# A helical minibinder against EthD

The target is the ethyl tert-butyl ether degradation protein EthD from Hyphomicrobiales: MIVRTAFFEGVVRPGNEAAFESLLEDTLIPLWRQFPGAEDVSVLRPTVMDDGAPTYALVLATRYPDLATMDRALSSDIREATREPSNILKSLFDGRVFHVTFNGDDLLAKAG

The starting design is a 69-residue minibinder: MLSRPEREFRRVRRRYLRFRRRARRRGLEGDVAYLIRREKYFTEMVMLKYEARREGLDTEFFERVLANF

In silico complex, binder last:
Amino acid sequence: MIVRTAFFEGVVRPGNEAAFESLLEDTLIPLWRQFPGAEDVSVLRPTVMDDGAPTYALVLATRYPDLATMDRALSSDIREATREPSNILKSLFDGRVFHVTFNGDDLLAKAG
Amino acid sequence: MLSRPEREFRRVRRRYLRFRRRARRRGLEGDVAYLIRREKYFTEMVMLKYEARREGLDTEFFERVLANF
């Protein structure tokens, strides 16, 4: 299976916390739930971190059955709708957003 | 008779257009708070388009409106 992960590495600028959360809740999260062909969508927020670990505002992990399904989602009008909210979100925090696409194994998946 | 997704889409669109008109009169269209709220309206309308698509309804009107948002 394929997992595409967006790392929002950095910190929300002081005073922007409410705007950052409102933008996520009102635009990005509803859109992320709708990625075509996604089998799972997880929004991950750091809670316990080792000393020296990078700071993340959040991490988005989206699971697909294969690369072709992921490519169709990335070409979708849902993906296009995320562009402007993502640009606004970047203006609210000090950091960068980068993606890594993983080839993964779900070790706990059950046969039906 | 309009479908429920289209009735709601038109209702949200009317609210958005009123909001945009007020912001234009005040010169607020570059303000971050305006841009965040504008994206909320856009997202609500996109979701209603997807609801219509899932119900097998024609979405040409939705798509035309969103293209000119």

The site is a helical surface of EthD, where hydrophobic residues such as Leu23, Leu31, Ile78 and Ile88 lie among the polar Asp26, Gln34, Asp77 and Glu84. The binder meets it with its second helix. All structures here are computed, and each change in binding reflects how a model judges the interface, with nothing measured.

## The face of the second helix

The first candidate has threonine in place of the binder's Val46, which only grazes the target's Leu31 and Ile78. Predicted affinity falls sharply. The model cannot place the binder reliably. Because the two side chains are similar in shape, the likely cause is a hydroxyl group in hydrophobic surroundings.

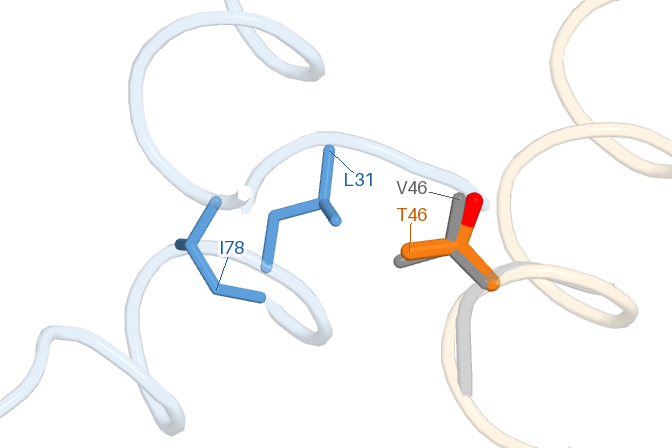
Threonine (orange) in place of Val46 (gray), laid onto the earlier pose, with target Leu31 and Ile78 (blue). Dashes in these pictures mark polar contacts in a single prediction; a bond that most other predictions lack is treated as absent in the text.

Tyrosine in place of the binder's Ile36 alters a residue resting against target Ala19, Leu23 and Ile88. This is expected to be a much weaker binder. No dependable binding mode emerges, perhaps because the ring is too large for a patch that accommodates isoleucine.

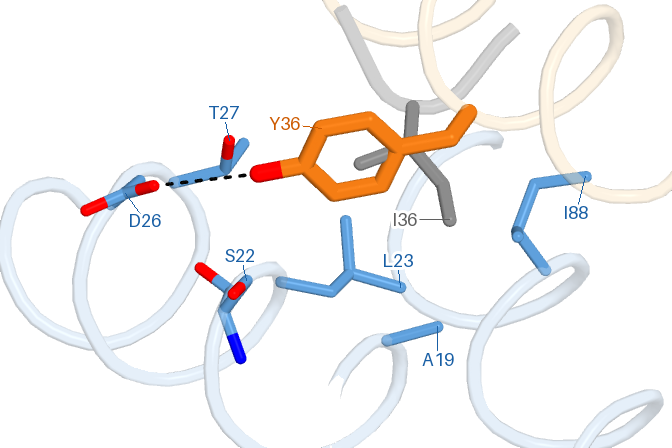
Tyrosine in place of Ile36, with nearby target residues including Ala19, Leu23 and Ile88.

The binder's Glu39 lies along target Glu84 and Pro85. With aspartate in its place, the candidate comes out far behind in the prediction. Its position on the target is uncertain. The charge is unchanged, so the shorter reach probably matters.

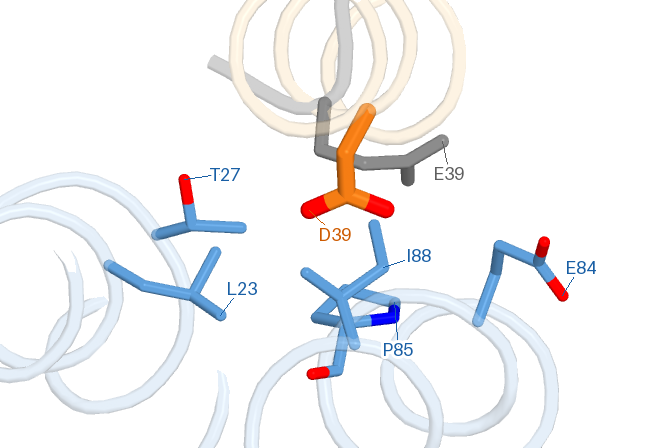
Aspartate in place of Glu39, with target residues including Glu84 and Pro85.

Proline in place of the binder's Lys40, which leans on target Asp26, is predicted to weaken binding. The proline makes no lasting contact, and the binder shifts. Its Ile36 leaves Ala19 and Leu23, and its Thr43 leaves Thr27, while its Leu35 and Glu39 settle against Ile88 and its Arg38 forms a salt bridge with Glu84. Proline lacks a backbone amide hydrogen and may distort the helix.

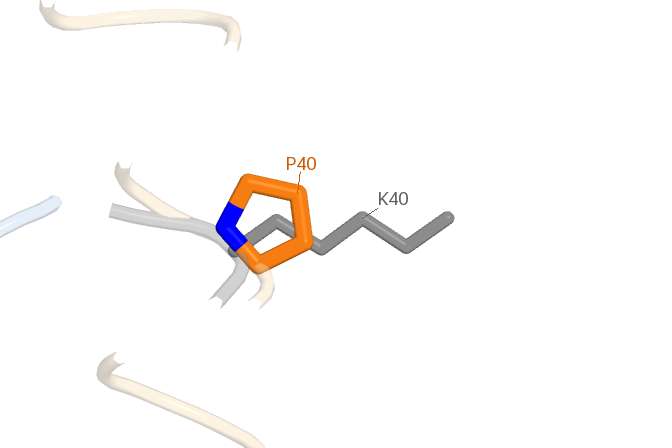
Proline in place of Lys40, with the old binder laid onto the new pose and no target residue near enough to draw.

Another candidate puts isoleucine in place of the binder's Glu39, the neighbor of target Glu84 and Pro85. The mutation is computed to be strongly unfavorable. The model finds no trustworthy arrangement, and together with the aspartate result this suggests a need for a longer side chain, unbranched near the backbone.

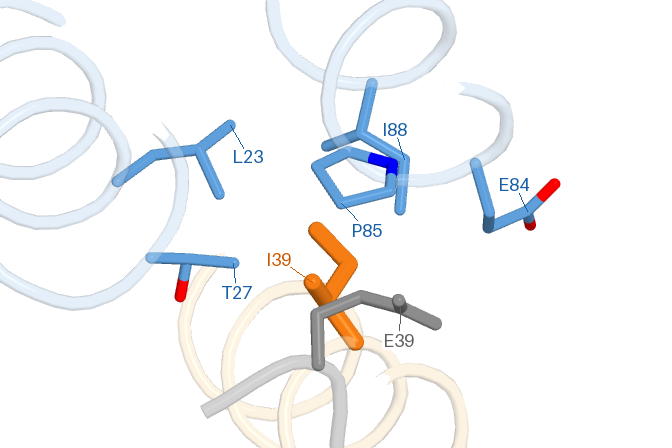
Isoleucine in place of Glu39, with target residues including Glu84 and Pro85.

The binder's Thr43 sits against target Thr27 and Leu31. With glutamine in its place, predicted affinity drops steeply. The complex is no longer well defined, plausibly because a long polar side chain has too little room here.

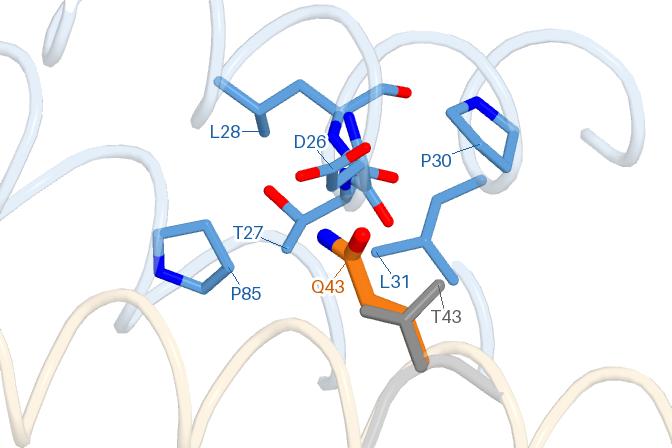
Glutamine in place of Thr43, laid onto the earlier pose, with target residues including Thr27 and Leu31.

## The central turns, positions 40 to 47

Lysine in place of the binder's Met47 changes the residue covering target Pro30, Leu31 and Gln34. It is predicted to weaken binding greatly. No reliable placement remains, and the likely cost is a charge brought onto a largely nonpolar patch.

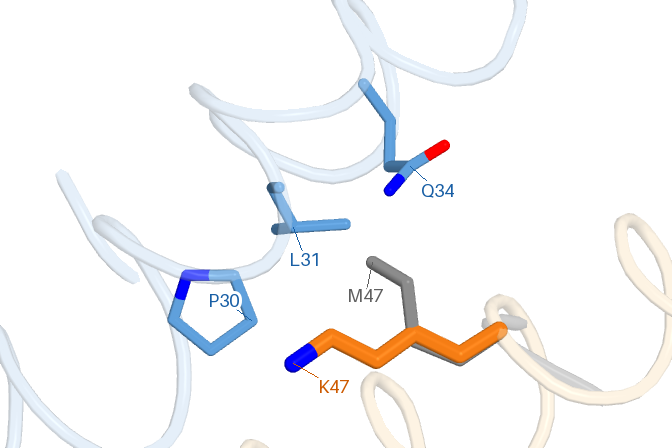
Lysine in place of Met47, laid onto the earlier pose, with target Pro30, Leu31 and Gln34.

Asparagine in place of the binder's Lys40, beside target Asp26, comes out far behind in the prediction. The docking becomes uncertain. Asparagine is short, neutral and a poor helix former, so it may give up both reach and attraction toward the aspartate.

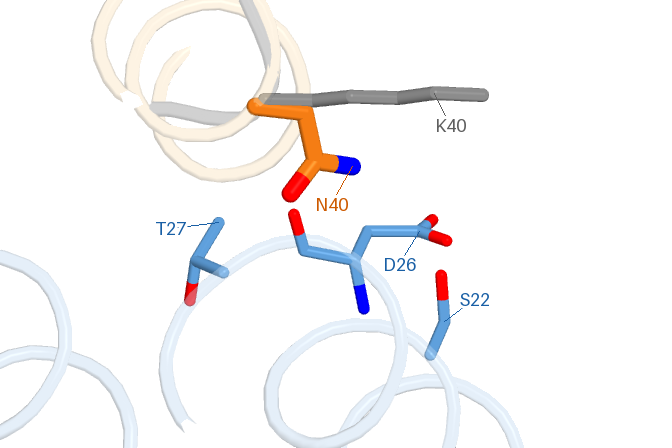
Asparagine in place of Lys40, laid onto the earlier pose, with target Ser22, Asp26 and Thr27.

The binder's Phe42 rests on target Ala81. With lysine in its place, predicted affinity rises, and the candidate becomes the best design so far. The lysine has no persistent partner, but the binder's Val46 now meets Ala81. Removing the bulky ring may let the helix sit more snugly.

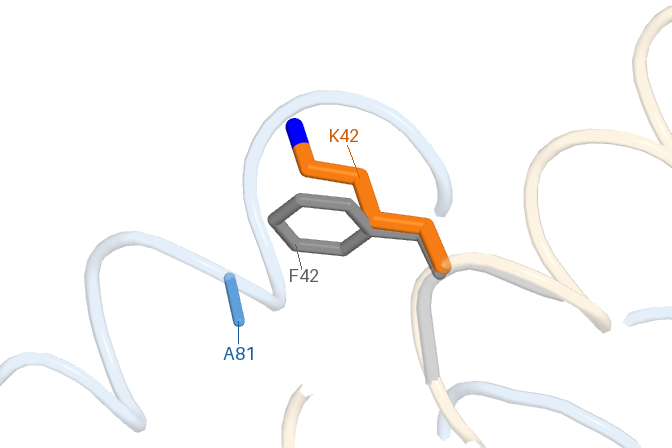
Lysine in place of Phe42, with target Ala81.

On that background, leucine in place of the binder's Met47 again alters the contact with target Pro30, Leu31 and Gln34. The mutation is computed to be favorable and is carried forward. Only Gln34 remains a clear partner in this model, so the contacts do not explain the gain. Leucine may keep the nonpolar character with less flexibility to lose on binding.

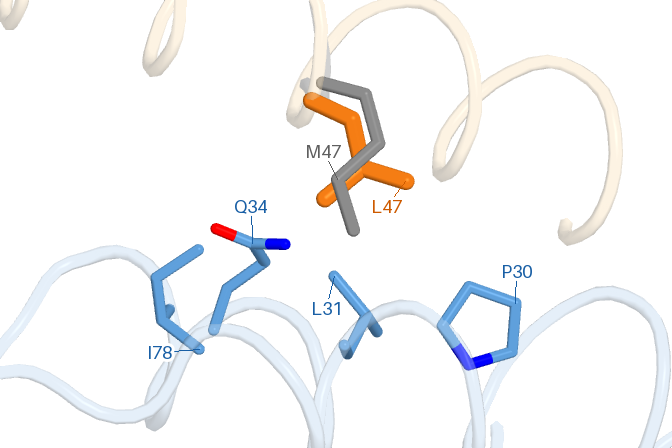
Leucine in place of Met47, with target Pro30, Leu31, Gln34 and Ile78.

## The end near target Ala19 and Ile88

Glutamine in place of the binder's Ile36, now touching target Ala19 and Leu23, is expected to give a weaker binder than the best design so far. The glutamine stays against Leu23 and hydrogen-bonds to the backbone of Ala19. That bond apparently does not repay the loss of a compact hydrophobic side chain.

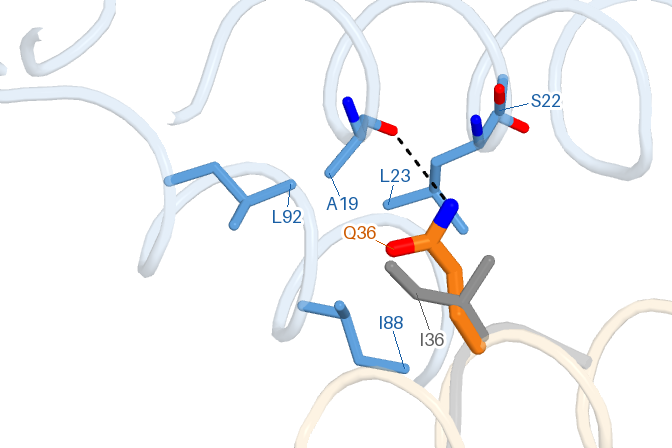
Glutamine in place of Ile36, with target residues including Ala19 and Leu23.

The binder's adjacent Leu35 only brushes target Ile88. Glutamine in its place leaves predicted affinity essentially unchanged, and the mutation is not kept. The contact is just as faint, which suggests a peripheral position.

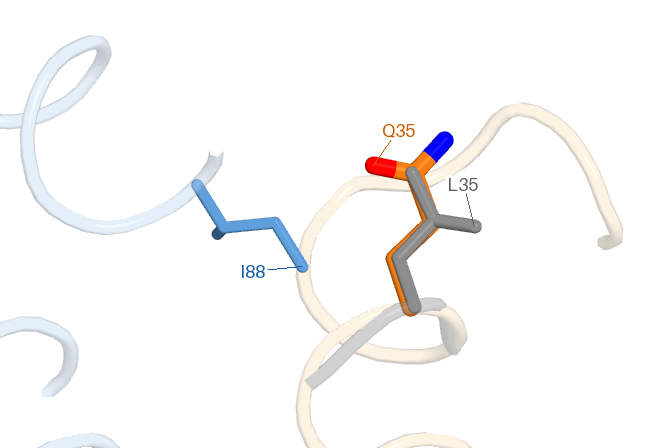
Glutamine in place of Leu35, with target Ile88.

## Around target Gln34 and Asp26

One candidate combines isoleucine in place of the binder's Leu47 with tyrosine in place of its Arg54. The leucine touches target Gln34, and the arginine hydrogen-bonds to it. The pair comes out behind in the prediction. Ile47 lies against Pro30 instead, and Tyr54 has no stable partner. Losing hold of Gln34 is a plausible cause, though the two effects cannot be separated.

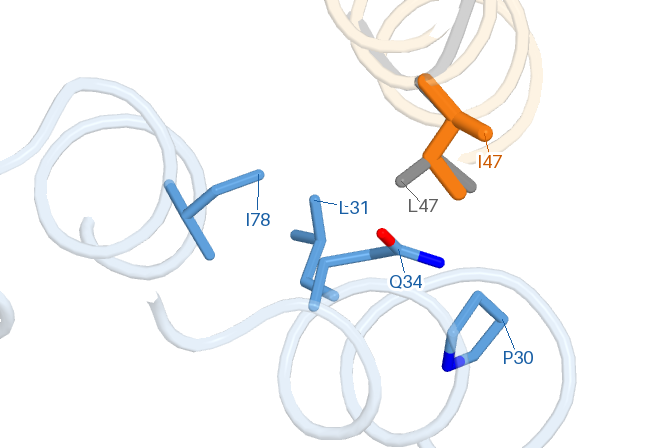
Isoleucine in place of Leu47, with target Pro30, Leu31, Gln34 and Ile78.

The next has aspartate in place of the binder's Thr43, which meets target Thr27 and Leu31, and glutamine in place of its Leu47, next to Gln34. Predicted affinity falls a long way. The model settles on no credible complex. Both mutations add polarity near Leu31, and either or both could be responsible.

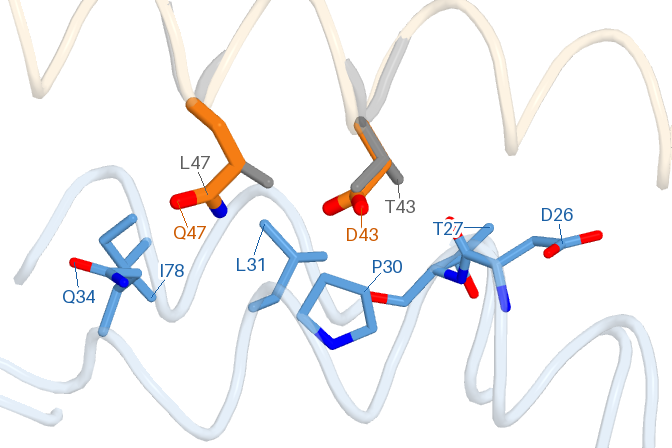
Aspartate in place of Thr43 and glutamine in place of Leu47, laid onto the earlier pose, with target residues including Thr27, Leu31 and Gln34.

Tryptophan in place of the binder's Lys40, which lies against target Asp26, is predicted to weaken binding. The ring still touches Asp26. Since proline, asparagine and tryptophan all fall behind lysine, a long, positively charged side chain probably suits this acidic neighbor.

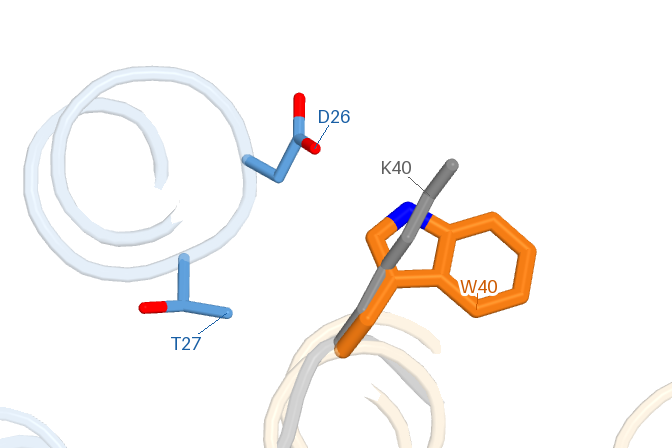
Tryptophan in place of Lys40, with target Asp26 and Thr27.

## The flanks near target Ile78 and Glu84

Glycine in place of the binder's Ala23 is paired with valine in place of its Tyr50. The alanine, in the first helix, has no regular target contact. The tyrosine touches target Ile78, but no longer makes the starting design's hydrogen bond to Asp77. This is expected to be a stronger binder, and both mutations enter the best design so far. Gly23 stays clear of the target, while Val50 keeps the Ile78 contact. A small aliphatic group may fit better there, but neither mutation is tested alone.

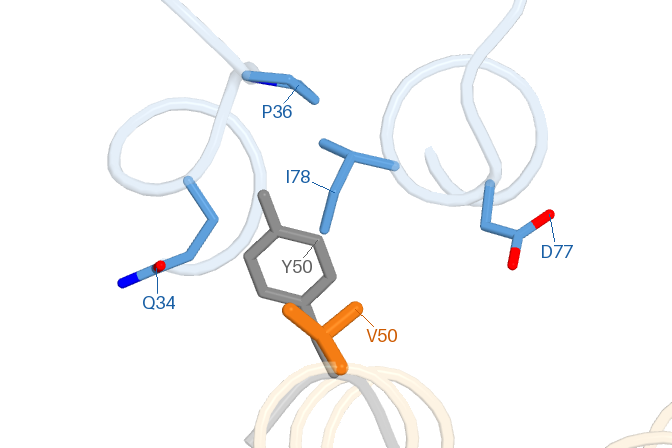
Valine in place of Tyr50, with target Gln34, Pro36, Asp77 and Ile78.

Methionine in place of the binder's Glu39, against target Glu84 and Pro85, comes with leucine in place of its Arg54, the hydrogen-bond partner of Gln34. The combination is computed to be unfavorable. Met39 retains both contacts and the binder's Arg38 gains a salt bridge with Glu84, but Leu54 does not engage the target. The lost hydrogen bond may be the cost, although methionine could also contribute.

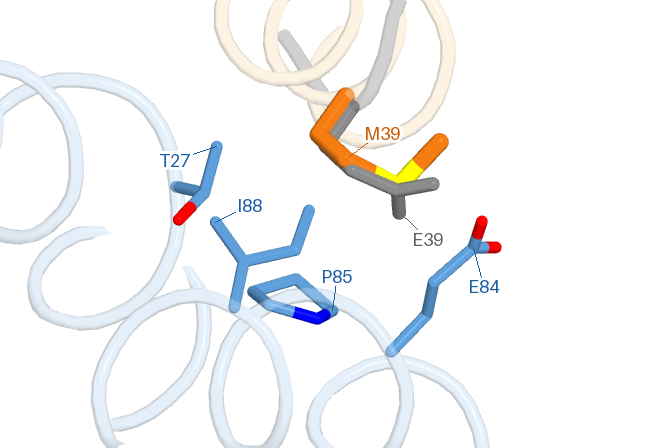
Methionine in place of Glu39, with target Thr27, Glu84, Pro85 and Ile88.

## The interface as a whole

The best design overall carries Gly23, Lys42, Leu47 and Val50: MLSRPEREFRRVRRRYLRFRRRGRRRGLEGDVAYLIRREKYKTEMVLLKVEARREGLDTEFFERVLANF

It comes out far ahead of the starting design in the prediction, and its interface is modelled with confidence.

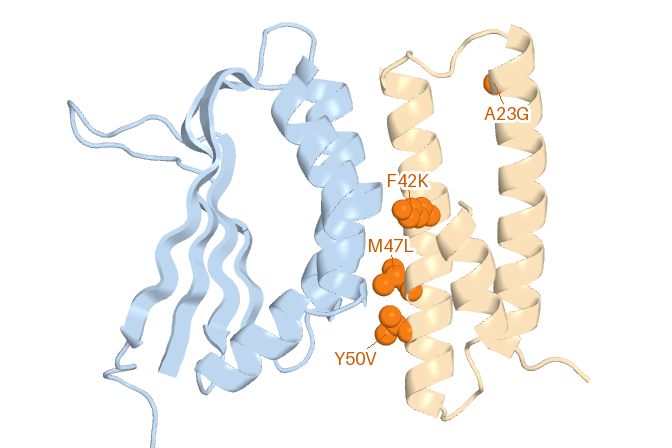
The final complex, with the target in pale blue, the binder in pale orange and side chains that differ from the start as orange spheres.

The predictions favor compact, mostly nonpolar side chains along the binder's second helix. Ile36 meets target Ala19 and Leu23, Thr43 meets Thr27 and Leu31, Val46 meets Ala81, and Val50 meets Ile78. Leu47 covers Pro30, Leu31 and Gln34 in the final model.

Around these, the predictions favor long, charged binder residues: Glu39 along target Glu84 and Pro85, Lys40 beside Asp26, and Arg54 hydrogen-bonded to Gln34, although Arg54 is only changed alongside other mutations. The binder's Lys49 and Arg53 form salt bridges with Asp77 and are never varied. Position 42 does better with lysine than with phenylalanine, and position 35 tolerates glutamine.

The predictions argue against added polarity at binder positions 36, 43, 46 and 47, large rings at 36 and 40, short side chains at 39 and 40, and proline within the binding helix.